# Designing a nanobody against a putative pre-16S rRNA nuclease

The target is a putative pre-16S rRNA nuclease from Erysipelotrichales, or possibly one domain of it: MARIIGLDLGSVTCGVAISDATGLVARTLKTIRFPSEDYDICFDEVLDLLEKNQVKKVVLGLPKHMNGDIGTRAEISIQFAEELKKEGYDVTLWDERLTTVSATRILLEGDVSRKKRKKIIDQLAAVEILQGYLDQQNGGV

The starting nanobody, numbered sequentially along its chain, is: DVQLQESGGGLVQAGGSLRLSCAASGSISSFLLLGWWRQAPGKEREFVARINVLGGVTLADSVKGRFTISIDSAENTLALQMNRLKPEDTAVYYCFAQNSDGYWGQGTQVTVSS

Everything said here about structures and binding comes from computational prediction rather than measurement.

## Design 1: threonine in place of Leu32

Threonine in place of the binder's Leu32, in CDR1, is predicted to be harmful. The leucine only grazes the target's Thr28, Gln123 and Leu124, yet with threonine no reliable model of the complex emerges. Perhaps the larger, nonpolar side chain supports the loop's shape. The starting sequence remains the working design.

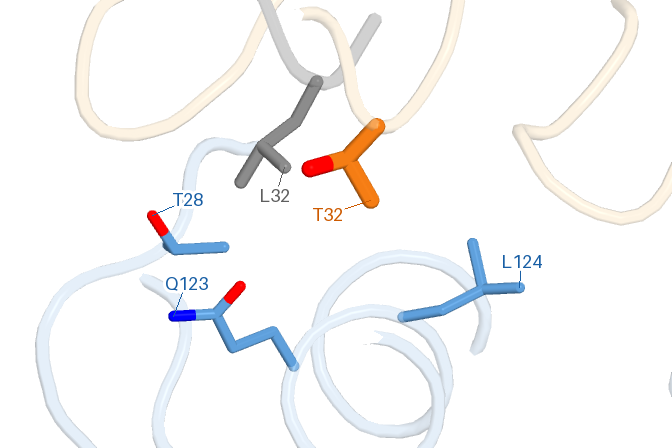
Threonine in place of Leu32 near the target's Thr28, Gln123 and Leu124, with the old side chain gray, the new one orange and target residues blue. Each close-up shows one of several predicted models, with close polar atoms joined by dashes; only those that persist from model to model count as bonds in the text.

## Design 2: lysine in place of Arg50, prolines in place of Gly56 and Asp101

Lysine in place of Arg50, with prolines in place of Gly56 and Asp101, is predicted to destabilize the complex greatly. In CDR2, Arg50 forms salt bridges with the target's Glu128 and Asp135 and rests against Gln131, while the other two residues make only marginal contact. The mutant cannot be placed on the target with confidence.

Lysine may fail to span both carboxylates as arginine's broad guanidinium group does, and proline restricts the backbone. Any of the three mutations could be responsible, and none is kept.

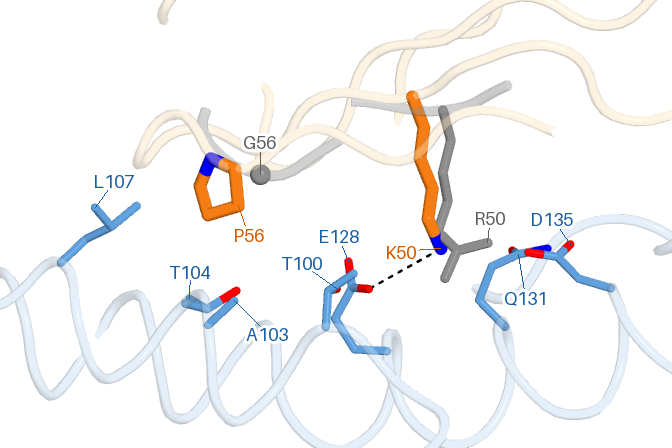
Lysine in place of Arg50 and proline in place of Gly56, with target residues including Thr100, Thr104, Glu128, Gln131 and Asp135.

## Design 3: phenylalanine in place of Leu54

With phenylalanine in place of Leu54, in CDR2, the nanobody is predicted to bind more weakly. Both side chains lie against the target's Leu108, Ile120 and Leu124, but the ring trades Thr104 for Ile121. Elsewhere, the binder's Gln98 loses its packing against the target's Val25. A rigid ring may fit this hydrophobic patch less well, so leucine stays.

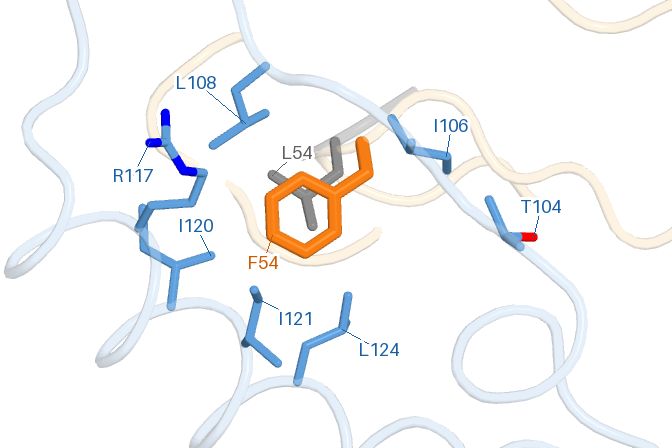
Phenylalanine in place of Leu54, with target residues including Thr104, Leu108, Ile120, Ile121 and Leu124.

## Design 4: alanine in place of Gly102

Alanine in place of Gly102, in CDR3, is predicted to stabilize the complex. Glycine has no persistent contact with the target, whereas alanine packs against its Asp20. The added methyl group probably fills a small gap and may also limit the loop's flexibility. This becomes the working design.

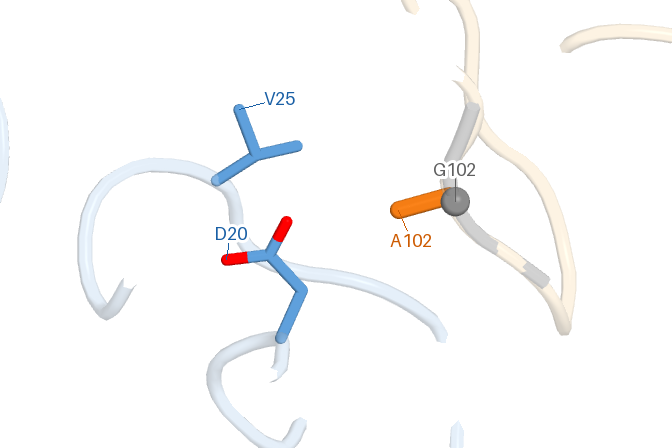
Alanine in place of Gly102, beside the target's Asp20 and Val25.

## Design 5: glycine in place of Asp101

Glycine in place of Asp101, in CDR3, is predicted to be harmless but brings no gain. Either residue just brushes the target's Arg27. Although aspartate and arginine carry opposite charges, this pair seems to contribute little. The working design keeps Asp101.

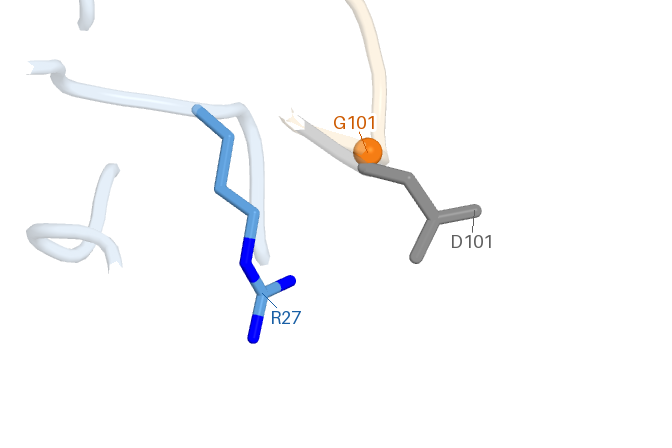
Glycine in place of Asp101, near the target's Arg27.

## Design 6: threonine in place of Asp101

Putting threonine in place of Asp101 leaves predicted binding essentially unchanged. The faint contact with the target's Arg27 persists, suggesting that this position tolerates a neutral, branched side chain too. The mutation is not adopted.

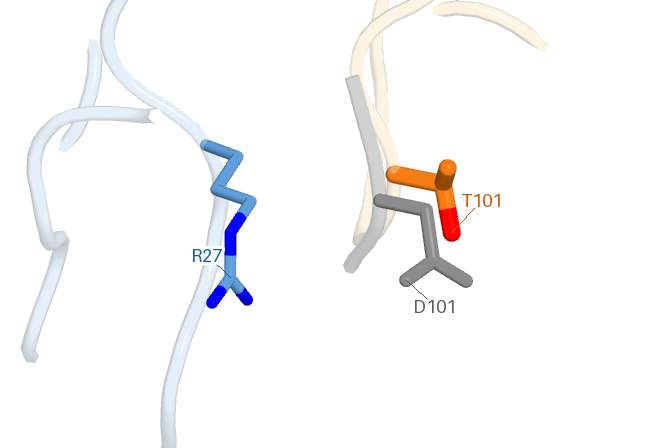
Threonine in place of Asp101, near the target's Arg27.

## Design 7: valine in place of Thr58

With valine in place of Thr58, in CDR2, the nanobody is predicted to bind more tightly. Threonine packs against the target's Val141 in the working design, while valine has no lasting target contact. The swap replaces a hydroxyl with a methyl group at nearly constant size, but the contacts do not explain the gain. Val58 joins Ala102 in the working design.

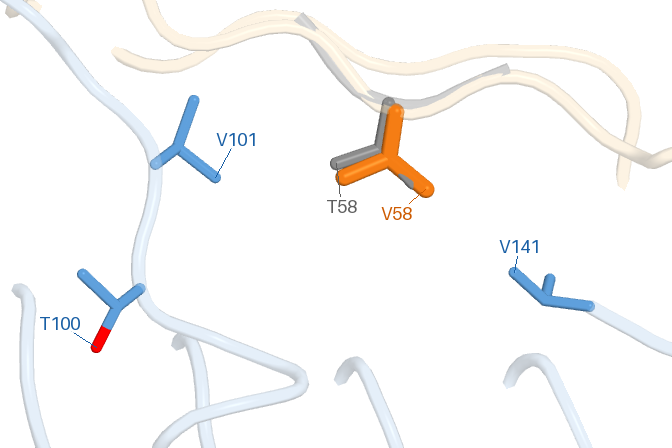
Valine in place of Thr58, with the target's Thr100, Val101 and Val141.

## Design 8: glycine in place of Asn99

Glycine in place of Asn99, in CDR3, is inferior by the score. The backbone hydrogen bonds to Thr28, on a target strand, survive, and the binder's Leu32 gains packing against the target's Gln123. No lost contact accounts for the result, though glycine may make this segment more costly to hold in position. Asn99 is retained.

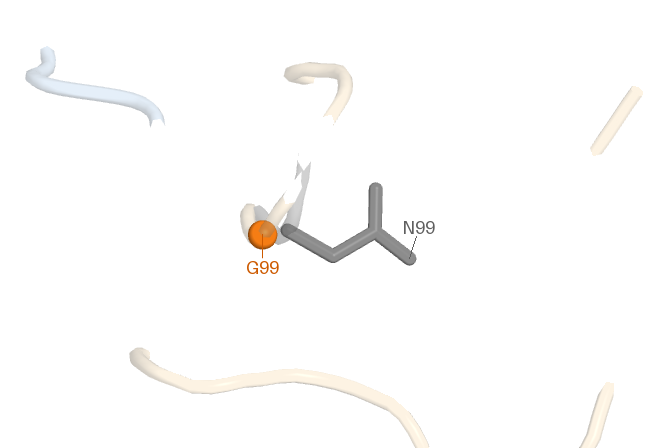
Glycine in place of Asn99, with no target residue close enough to be drawn.

## Design 9: valine in place of Leu33

Valine in place of Leu33, in CDR1, is predicted to weaken binding. Leucine packs against Val127 and Gln131 on a target helix, while valine only skims Leu124, Val127 and Glu128, probably because it is too short. The binder's Asn52 gains a hydrogen bond to the target's Thr100, and its Leu54 gains packing against Thr104, but these apparently do not compensate. Leucine stays.

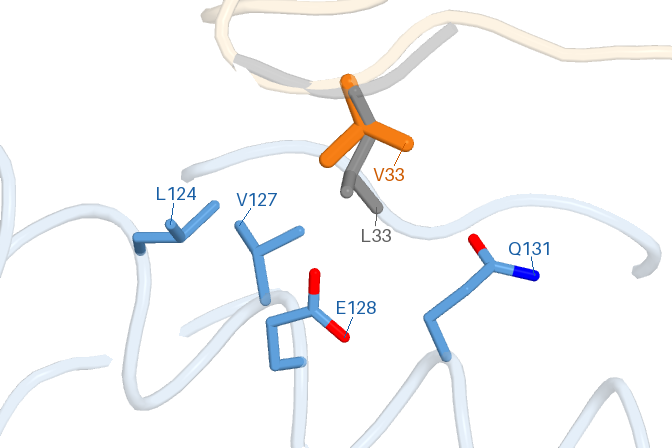
Valine in place of Leu33, facing the target's Leu124, Val127, Glu128 and Gln131.

## Design 10: isoleucine in place of Leu54, tryptophan in place of Ser100, leucine in place of Asp101

Together, isoleucine in place of Leu54, tryptophan in place of Ser100 and leucine in place of Asp101 are predicted to be harmful. Ile54 keeps contact with the target's Ile121 and Leu124 and adds Thr104. In CDR3, Trp100 preserves the backbone hydrogen bond to the target's Arg27 and adds packing against Thr28 and Leu29, while Leu101 scarcely meets Arg27. The binder's Leu32 also picks up the target's Gln123.

Added contact evidently does not ensure a better prediction. The loss cannot be assigned to one mutation, and all three are dropped.

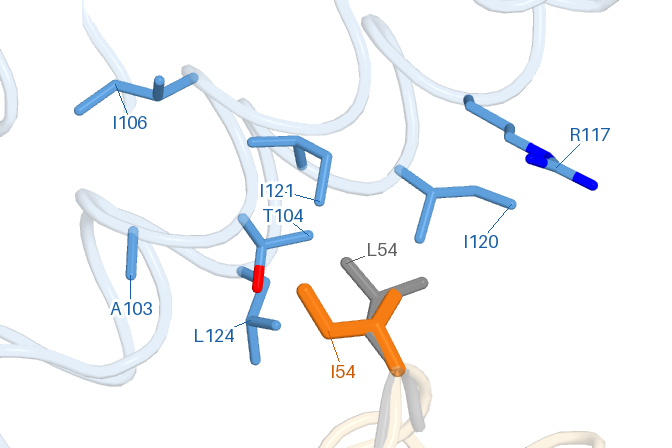
Isoleucine in place of Leu54, with target residues including Thr104, Ile120, Ile121 and Leu124.

## Design 11: isoleucines in place of Val53 and Val57, threonine in place of Gln98

With isoleucines in place of Val53 and Val57 and threonine in place of Gln98, the nanobody is predicted to bind much more tightly. In CDR2, position 53 exchanges packing on the target's Leu108 for glancing contact with Ile120 and Leu124. Position 57, previously without a steady partner, now lightly touches the target's Thr100 and Ser102.

In CDR3, Thr98 retains glutamine's packing on the target's Val25 and Ala26 and its hydrogen bond to the Ala26 backbone, and adds packing on Arg27. Elsewhere, the binder's Leu32 and Trp37 gain contact with the target's Gln123 and Val25, respectively. A compact threonine may help CDR3 settle against the strand, but this design cannot separate the three contributions. All three enter the working design.

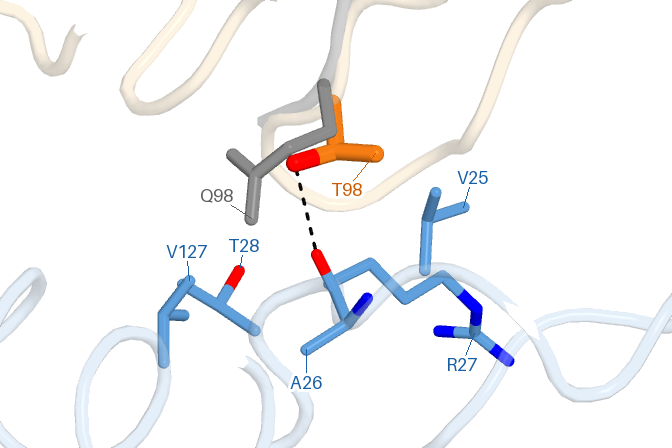
Threonine in place of Gln98, with the target's Val25, Ala26, Arg27, Thr28 and Val127.

## Design 12: glutamine in place of Ser100

Glutamine in place of Ser100 is predicted to be neutral. Both residues make a backbone hydrogen bond to the target's Arg27, and the longer side chain finds no new partner, which may explain the tie. Serine remains.

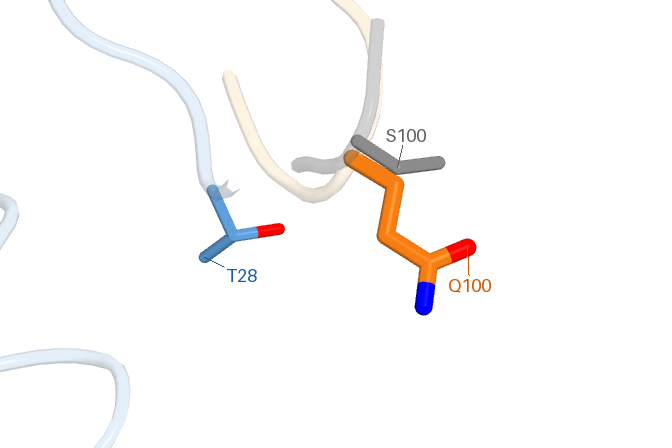
Glutamine in place of Ser100, near the target's Thr28.

## Design 13: glutamine in place of Asp101

Predicted binding holds steady with glutamine in place of Asp101. Like aspartate, glycine and threonine, it makes only fleeting contact with the target's Arg27, so the charge here appears dispensable. The working design is unchanged.

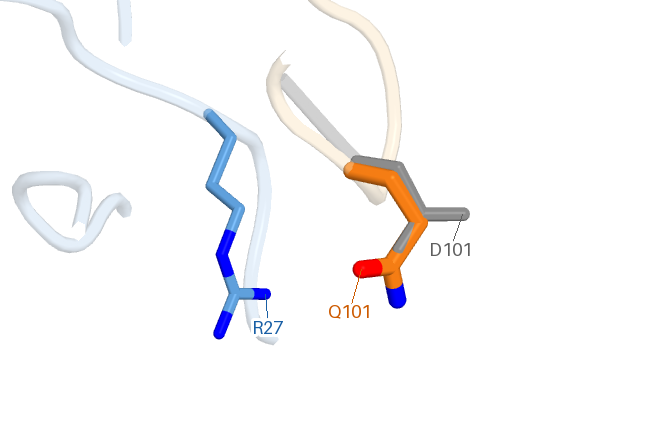
Glutamine in place of Asp101, near the target's Arg27.

## Design 14: methionine in place of Leu54

Methionine in place of Leu54 is about level with the working design by the score. It keeps leucine's packing against the target's Ile121 and Leu124 but loses Ile120. A flexible hydrophobic chain may adapt to this patch more readily than phenylalanine's ring. Leucine is kept.

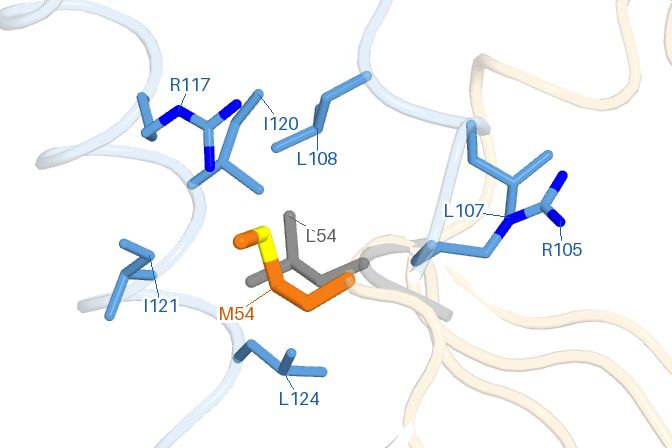
Methionine in place of Leu54, with target residues including Ile120, Ile121 and Leu124.

## Design 15: valine in place of Ile53

Restoring valine in place of Ile53 is predicted to be harmless, with no benefit either. Both side chains lie at the fringe of the target's Ile120 and Leu124. The gain in design 11 therefore probably comes from Ile57, Thr98 or both. Ile53 stays.

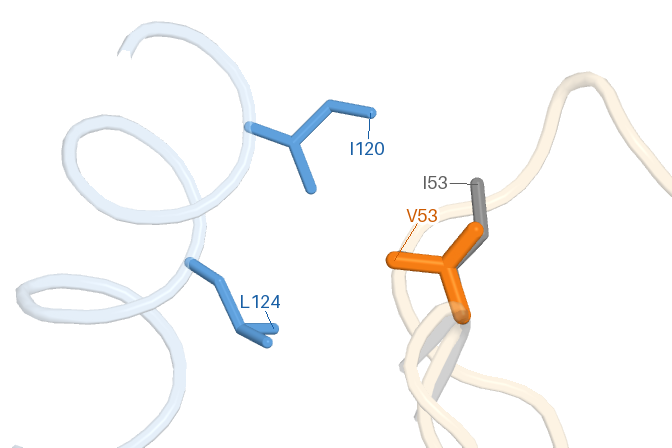
Valine in place of Ile53, near the target's Ile120 and Leu124.

## The resulting nanobody

The best design overall is design 11, which carries Ile53, Ile57, Val58, Thr98 and Ala102. It is far superior to the start by the score, and its interface is modelled with confidence.

Its sequence is: DVQLQESGGGLVQAGGSLRLSCAASGSISSFLLLGWWRQAPGKEREFVARINILGGIVLADSVKGRFTISIDSAENTLALQMNRLKPEDTAVYYCFATNSDAYWGQGTQVTVSS

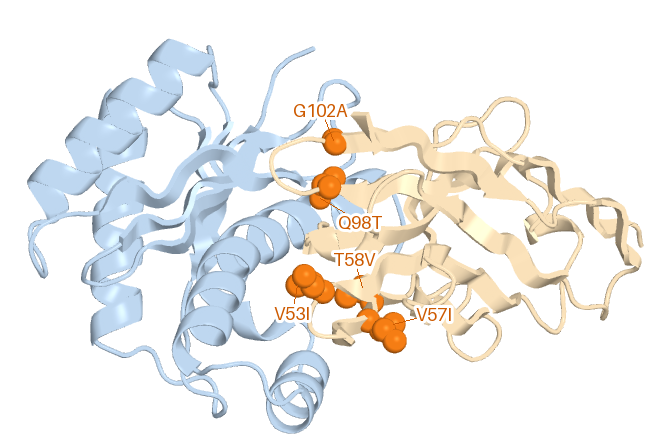
The whole final complex, with the target pale blue, the binder pale orange and side chains that differ from the start as orange spheres.

## What this target wants from a binder

Along the target's helix from Ile120 to Asp135, the predictions favor medium-sized hydrophobic side chains beside a positive charge. The binder's Leu33 covers Val127 and Gln131, and leucine or methionine at position 54 covers Ile121 and Leu124. The binder's Arg50 bridges Glu128 and Asp135, while Asn52 also hydrogen-bonds to Glu128.

At the target's Ala26 to Thr28 strand, the favored designs make backbone hydrogen bonds through Thr98, Asn99 and Ser100, with Ala102 against the target's nearby Asp20. The binder's Trp37, Phe96 and Trp104 supply aromatic packing around the target's Leu24 and Val25, and its Phe47 and Asp61 hydrogen-bond to the target's C-terminal backbone, although none of these five was varied.

The predictions also favor valine at binder position 58, and Ile57 together with Thr98, while positions 53, 100 and 101 allow some variety. They argue against shortening Leu32 or Leu33, placing phenylalanine at 54 or glycine at 99, and combining either Lys50, Pro56 and Pro101 or Ile54, Trp100 and Leu101.